# Mutational analysis of a minibinder against a cyclic phosphodiesterase-like protein

The target was a cyclic phosphodiesterase-like protein from Balneolaceae.

Target sequence: MEKPVTYSLWLEPTGDVAYKLQQRIKDLSKKHDTPVFSPHVTLLGGLTASKTELVALTNTLVSSAPPFDLTLTKAGYRNTYYQSLFIHVAQNEGLTNLHSNACRLFDCPDEYKNEYMPHLSLLYGDLSQQQKERILNKIGREFYIQFVAKKVVLLQTDGKPKEWKKIHTAMFKEK

Starting minibinder sequence: LVREFLAFFAQQGARPSEKSERAFRKFAARLEAKGGDPSPEELSELAAEAFAGMDRKDQKIFARFARREFGINLYQR

Folding the sequences together gives this model.
């Protein structure tokens, strides 16, 4: 039986912002014995087409859009493993448009466009609400972290976070 | 669980392919092997594997089923 493979599209911070976010993720992962991962905002997941097709579509996605700013603002948490503790992305027309275009190009059901909740995770796992509240009491609940989305990264996101691997990077076009 | 899956497809005016039904039956069997109460991580992984193993035409309907039955968004993890 062939092992199924799924892919995701990420937006990544760069430079000093990426470094600082990576340190925060590493520190929390160490304290709570949870997986380390790279800082990112998931644009779209659950992609199952061929690698070749996905690379071509990723290039198409970025070809008509310029880089845009993202702002991370308010902490949040949910009771799911991969949306456990995170920072919300402030409302952003560039991101909304990019997500809509990605859903069209990658054939994602349209009803999920309104359910898109862009965020950058700080911690994965099954921590209790009380544990998450204690973390937030220590690190804060409101942020102002800005970075430019310059590229879209295509990743194979099967299995555990340490097994995830980058397949392709496509750069947005300059204005 | 298979009965609910097939009923959900029928409700959408569809019938899963043999490939998609096999992928779902494997998912259901693996859930039963875990006592029907997998961790959120296990459930998410099993659902993603089943999703990836289905024909593209059936994946959208299964995604809706997984959302309804397990609260899993297969397009945003």
């Amino acid at each position: 039986m062939e092992k199924p493979v799924t892919y995701s599209l990420w937006l990544e911070p760069t430079g000093d912002v990426a470094y600082k976010l990576q340190q925060r993720i590493k520190d929390l992962s160490k304290k709570h014995d949870t997986p380390v991962f790279s800082p990112h905002v998931t644009l779209l997941g659950g992609l199952t087409a061929s690698k070749t097709e996905l690379v071509a579509l990723t290039n198409t996605l970025v070809s008509s859009a310029p880089p845009f700013d993202l702002t991370l603002t308010k902490a949040g948490y949910r009771n799911t493993y991969y949306q456990s503790l995170f920072i919300h992305v402030a409302q952003n027309e560039g991101l909304t448009n990019l997500h809509s275009n990605a859903c069209r190009l990658f054939d994602c059901p349209d009803e999920y466009k309104n359910e898109y909740m862009p965020h950058l995770s700080l911690l994965y796992g099954d921590l209790s609400q009380q544990q998450k509240e204690r973390i937030l009491n220590k690190i804060g609940r409101e942020f102002y972290i800005q970075f430019v989305a310059k590229k879209v990264v295509l990743l194979q996101t099967d299995g555990k976070p340490k097994e995830w691997k980058k397949i392709h990077t496509a750069m947005f076009k300059e204005k | 669980l298979v009965r609910e899956f097939l009923a959900f497809f029928a409700q959408q005016g569809a019938r899963p392919s043999e490939k998609s039904e096999r992928a779902f039956r494997k998912f259901a069997a693996r859930l039963e092997a875990k006592g029907g109460d997998p961790s959120p991580e296990e459930l998410s992984e099993l659902a993603a594997e089943a999703f990836a193993g289905m024909d593209r035409k059936d994946q959208k309907i299964f995604a809706r089923f997984a959302r309804r039955e397990f609260g899993i968004n297969l397009y945003q993890r």

All structures and binding effects were computed rather than measured, and should be read as predictions.

## K26G

After K26G, the binder was predicted to hold the target about as tightly as the starting design did. The mutation removed a long, positively charged side chain from the binder's second helix. Neither design was placed reliably on the target, so there were no dependable contacts to compare. The starting design remained the parent, meaning the best design so far and the basis of the next variant.

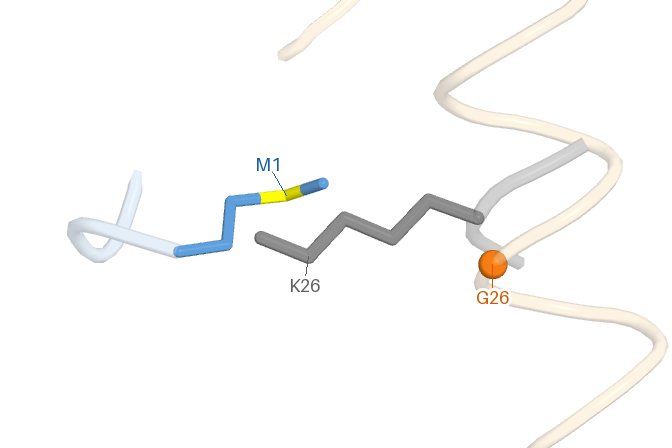
Binder mutation K26G near target Met1, with the old side chain in gray, the new one in orange and the target residue in blue. Throughout, dashed lines are the polar contacts of just the one model drawn; the text counts only contacts that most of the models share.

## P40R

With P40R, predicted binding was essentially unchanged from the parent. A flexible, cationic arginine replaced the rigid proline in the binder's third helix, but the binding geometry was as uncertain afterward as before. The mutation was not kept.

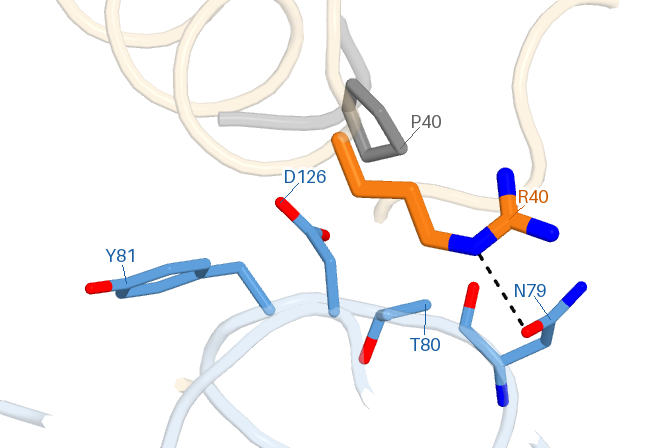
Binder mutation P40R with target Asn79, Thr80, Tyr81 and Asp126.

## A52F

According to the model, A52F likely diminished binding. It put a bulky aromatic ring in place of a methyl group in the binder's third helix. Because neither parent nor variant adopted a well-defined position on the target, the decline could not be traced to a contact. The parent was retained.

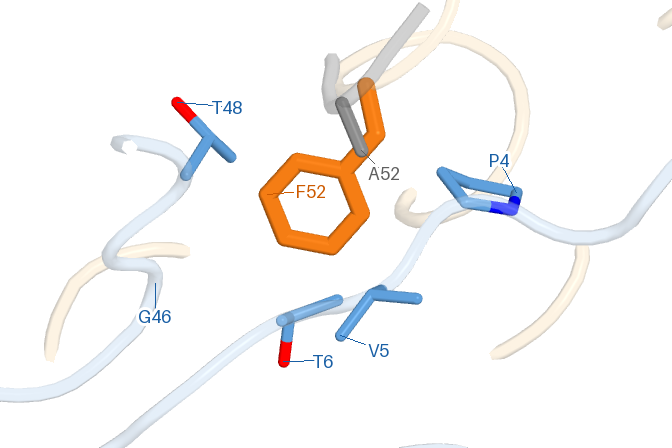
Binder mutation A52F with target Pro4, Val5, Thr6, Gly46 and Thr48.

## L74Y

Given L74Y, the variant was expected to fall short of the parent in binding the target. The mutation exchanged an aliphatic side chain for a larger, more polar aromatic one in the binder's C-terminal loop. The arrangement of the two proteins again remained unresolved, leaving the result unexplained, and the variant was discarded.

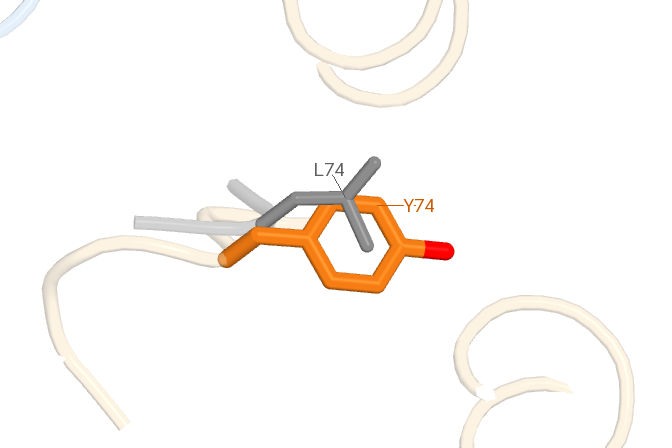
Binder mutation L74Y, with no target residue close enough to be drawn.

## K26R

The K26R variant showed no appreciable change in computed affinity. Arginine preserved the positive charge on the binder's second helix, and no reliable binding mode emerged. Together with the glycine variant, this suggested that the side chain at position 26 mattered little in this background. The starting design stayed as the parent.

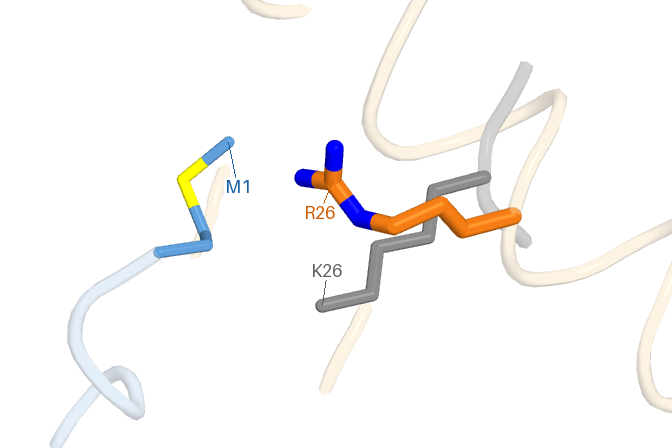
Binder mutation K26R with target Met1.

## A52K

A52K was predicted to stabilize the complex. Whereas the parent had no settled placement, this variant docked with binder Lys52, in the third helix, lying against target Pro4, Val5, Thr6 and Asp158. The lysine also formed a salt bridge with that aspartate.

Lysine plausibly suited these target loops because its hydrocarbon stem could rest against nonpolar groups while its charged tip reached a carboxylate. Phenylalanine at the same position had fared worse than alanine, so charge and flexibility were likelier explanations than added bulk. The A52K variant became the parent.

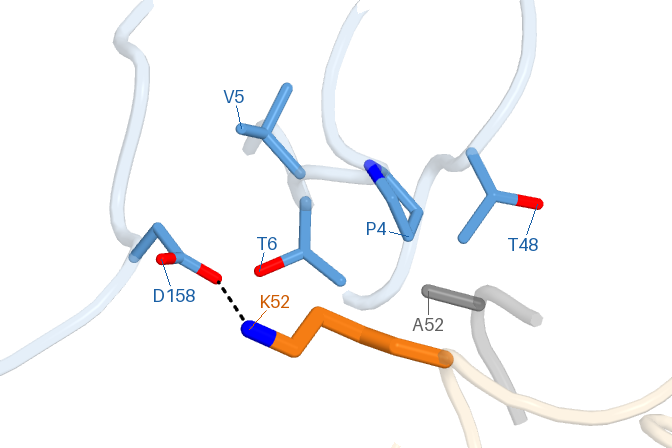
Binder mutation A52K with target Pro4, Val5, Thr6, Thr48 and Asp158.

## P40L

After P40L, the modeled binder held the target more tightly than the parent did. In the parent, binder Pro40 in the third helix rested against target Thr80, Tyr81 and Asp126. Leu40 kept these contacts, extended to target Asn79 and formed a hydrogen bond from its backbone to target Asp126.

Proline has no backbone amide hydrogen to donate, so replacing it probably made that bond possible, while the larger side chain covered more of the target loop. Arginine had made no difference here, but it was tried before the binder had a defined placement and was not directly comparable. P40L was carried forward with A52K.

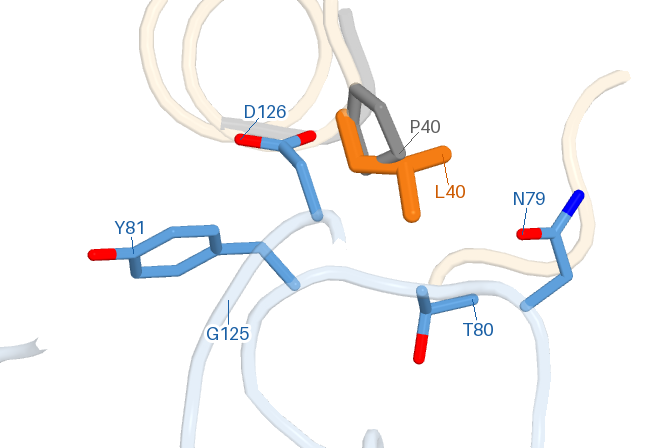
Binder mutation P40L with target Asn79, Thr80, Tyr81, Gly125 and Asp126.

## Y75V

With Y75V, predicted binding deteriorated sharply relative to the parent. Tyr75, in the binder's C-terminal loop, had formed a backbone-to-backbone hydrogen bond with target Gly45 and nestled against target Gly46, Cys108, Pro109 and Tyr112. Val75 preserved the hydrogen bond and touched target Gly45 and Tyr112, but no longer reached the other residues. Nearby, binder Gln76 lost contact with target Tyr116, and the backbone of binder Arg77 gained a hydrogen bond to target Trp10.

Backbone bonding was apparently not enough. The short, branched valine probably could not span the surface covered by the tyrosine ring, and the mutation was rejected.

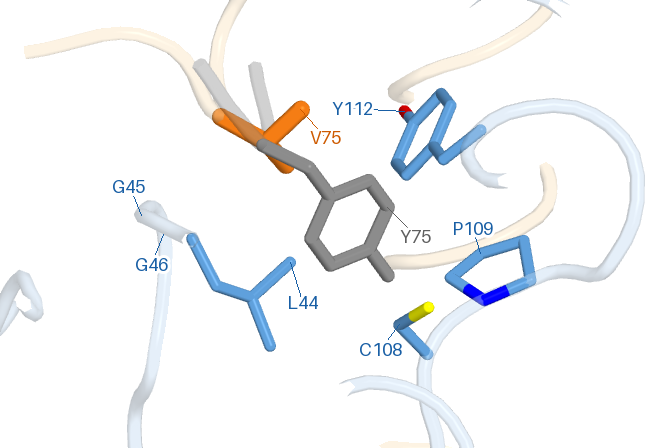
Binder mutation Y75V with target Leu44, Gly45, Gly46, Cys108, Pro109 and Tyr112.

## R64E

The model indicated that R64E likely had little effect on binding. Arg64, in the binder's fourth helix, had lain against target Glu111 and formed a salt bridge with it, whereas Glu64 only grazed that residue.

Reversing the charge thus removed an ion pair at no evident cost. Such pairs can contribute little when water competes for both charges, which may have been the case here. The parent, with Arg64, was retained.

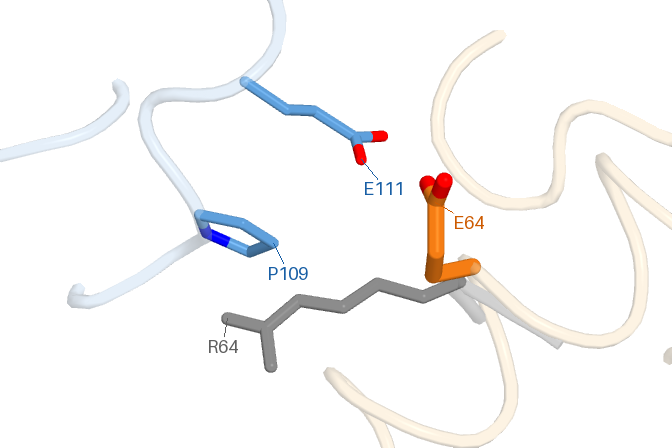
Binder mutation R64E with target Pro109 and Glu111.

## N73H

Given N73H, the variant was expected to bind far less well than the parent. Asn73, in the binder's C-terminal loop, had been in contact with target Tyr112. With histidine in its place, the binder could no longer be positioned reliably.

That contact alone did not explain so large an effect. The imidazole ring may have fitted poorly beside the target tyrosine, or asparagine may have supported the loop shape that presented binder Tyr75. The mutation was dropped.

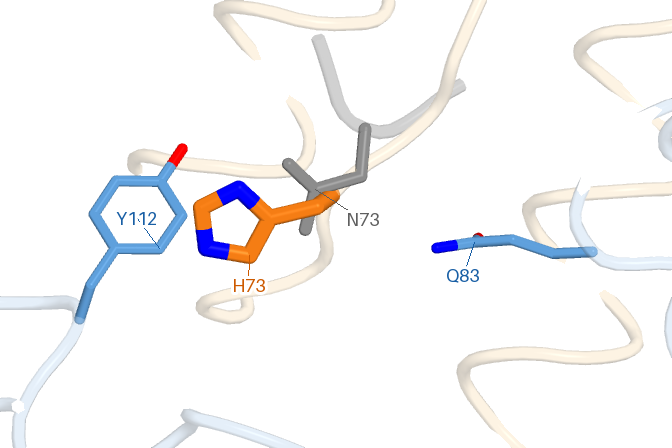
Binder mutation N73H with target Gln83 and Tyr112.

## L40M

The L40M variant showed a large loss in computed affinity. Binder Leu40 had engaged target Asn79, Thr80, Tyr81 and Asp126 from the third helix. Met40 touched only target Thr80, and the backbone hydrogen bond to target Asp126 disappeared.

Methionine is also hydrophobic and has the same backbone amide, so the earlier benefit of leucine was unlikely to have come solely from removing proline. Its branched shape probably seated this part of the helix in a way that the more flexible methionine did not. The parent kept Leu40.

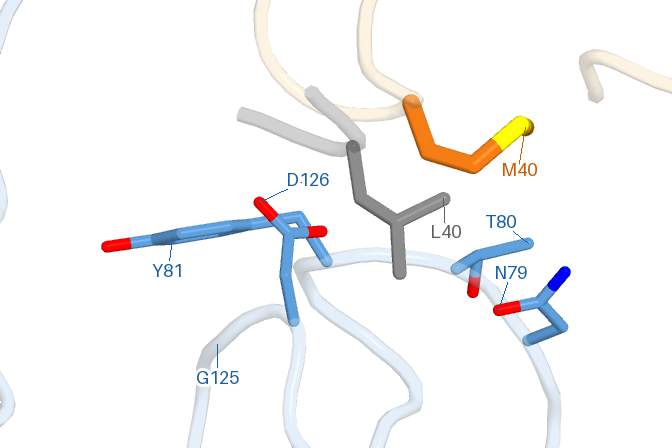
Binder mutation L40M with target Asn79, Thr80, Tyr81, Gly125 and Asp126.

## Y75K

Y75K was predicted to destabilize the complex severely. In the parent, the binder's loop residue Tyr75 was hydrogen bonded through its backbone to target Gly45 and lay against target Gly46, Cys108, Pro109 and Tyr112. The lysine variant had no dependable binding mode, so its contacts could not be assigned.

Both a small hydrophobic residue and a long charged one had now fared much worse than tyrosine. This suggested that the uncharged patch on the target favored a broad aromatic side chain. The variant was discarded.

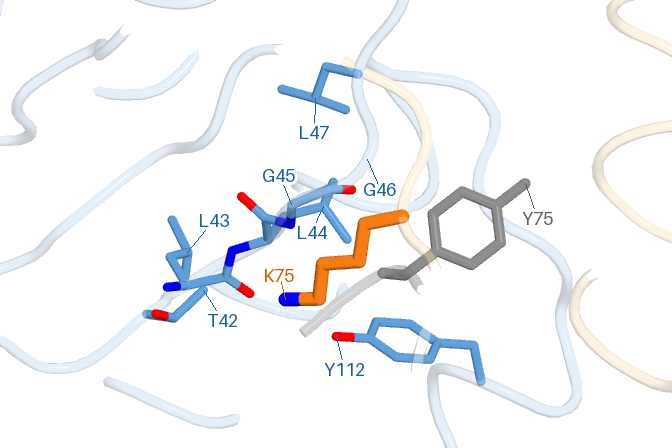
Binder mutation Y75K, superimposed on the parent's pose, with target Thr42, Leu43, Leu44, Gly45, Gly46, Leu47 and Tyr112.

## E41D

After E41D, the binder was predicted to hold the target more loosely than the parent did. Glu41, in the binder's third helix, had leaned on target Tyr81 and formed a salt bridge with target Lys160. Its backbone had also hydrogen bonded to target Asp126, despite the proximity of their negative charges. Asp41 retained only the tyrosine contact. In addition, binder Leu40 lost its contacts with target Tyr81 and Asp126, including its backbone hydrogen bond.

Aspartate carries the same charge as glutamate but is one methylene shorter. Reach therefore seemed to matter, both for the salt bridge and for seating the neighboring leucine. The mutation was not kept.

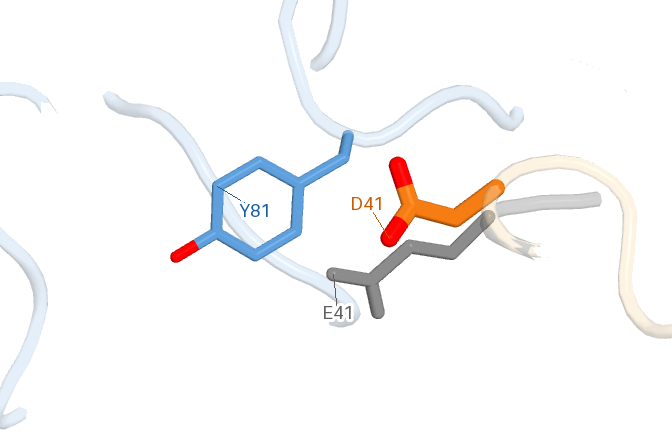
Binder mutation E41D with target Tyr81, the parent binder being superimposed on the variant's pose.

## S39H

With S39H, predicted binding declined relative to the parent. Ser39, in the loop just before the binder's third helix, had made only marginal contact with target Asp126, as did His39. Elsewhere, binder Gln76 gained contact with target Met117, and the charge of binder Glu41 was no longer close to that of target Asp126.

These changes looked harmless or favorable and did not account for the result. Serine often caps the start of a helix, so an effect on the binder's own structure was one possibility. The parent was retained.

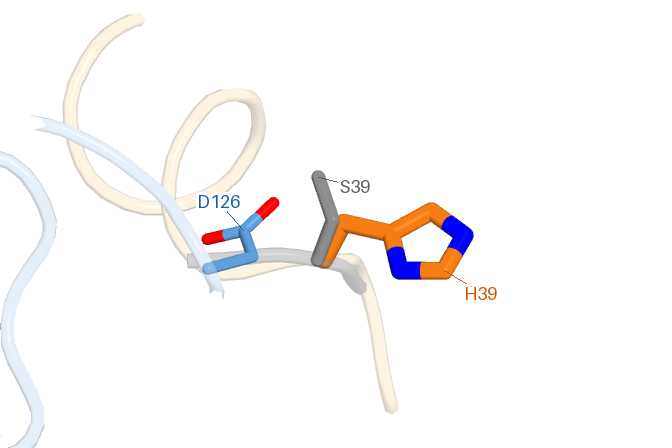
Binder mutation S39H with target Asp126.

## K57E

According to the model, K57E likely enhanced binding by a wide margin. Lys57, in the binder's fourth helix, had made no consistent contact with the target. Glu57 lay near target Asp107, a pairing of like charges that would ordinarily be unfavorable. The apparent gains arose at other binder positions: Arg56 formed a salt bridge with target Asp107, Gln76 met target Met117, and Arg77 came to rest against target Trp164.

The benefit was therefore probably indirect. Reversing a charge in this basic stretch of helix may have repositioned the adjacent arginine and adjusted how the C-terminal loop sat. The contact with target Met117 had also appeared with S39H, so it was unlikely to be sufficient alone. K57E was kept.

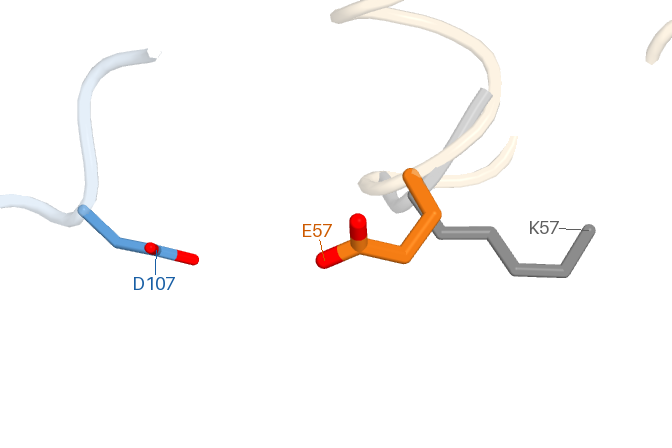
Binder mutation K57E with target Asp107.

## The resulting design

The best design combined A52K, P40L and K57E. It was predicted to bind far better than the starting design, and its interface was modeled with confidence.

Final sequence: LVREFLAFFAQQGARPSEKSERAFRKFAARLEAKGGDPSLEELSELAAEAFKGMDREDQKIFARFARREFGINLYQR

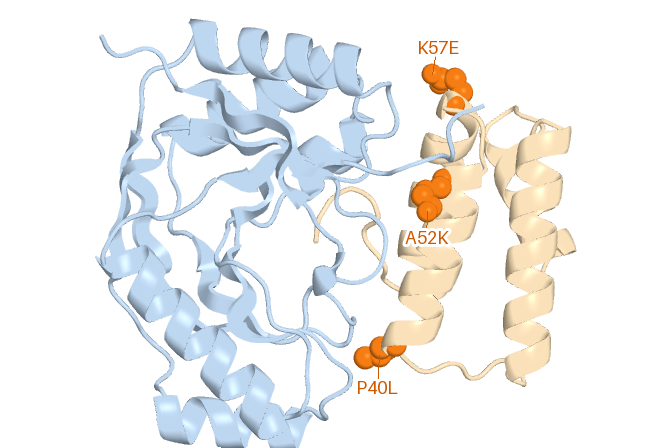
The whole final complex, with the target in pale blue, the binder in pale orange and the side chains that differ from the starting design as orange spheres.

## What the predictions favored

On the binder's third helix, the predictions favored a branched hydrophobic leucine at position 40 against target Asn79, Thr80 and Tyr81, with its backbone bonded to target Asp126. They also favored an acidic side chain at position 41 long enough to reach target Lys160, and a flexible cationic one at position 52 beside target Asp158.

In the binder's C-terminal loop, they favored the small, polar Asn73 and the aromatic Tyr75, both against target Tyr112. Binder Gln76 and Arg77 extended this region through hydrogen bonds and contacts with the target's aromatic residues, although neither was mutated. On the fourth helix, glutamate was preferred to lysine at position 57, with binder Arg56 and Lys60 pairing with target Asp107, whereas position 64 tolerated charge reversal.

The changes to avoid, by these predictions, were valine or lysine at binder position 75, histidine at 39 or 73, and phenylalanine at 52. Even the conservative L40M and E41D weakened modeled binding, suggesting that this target selected for side-chain shape and length as well as hydrophobicity and charge.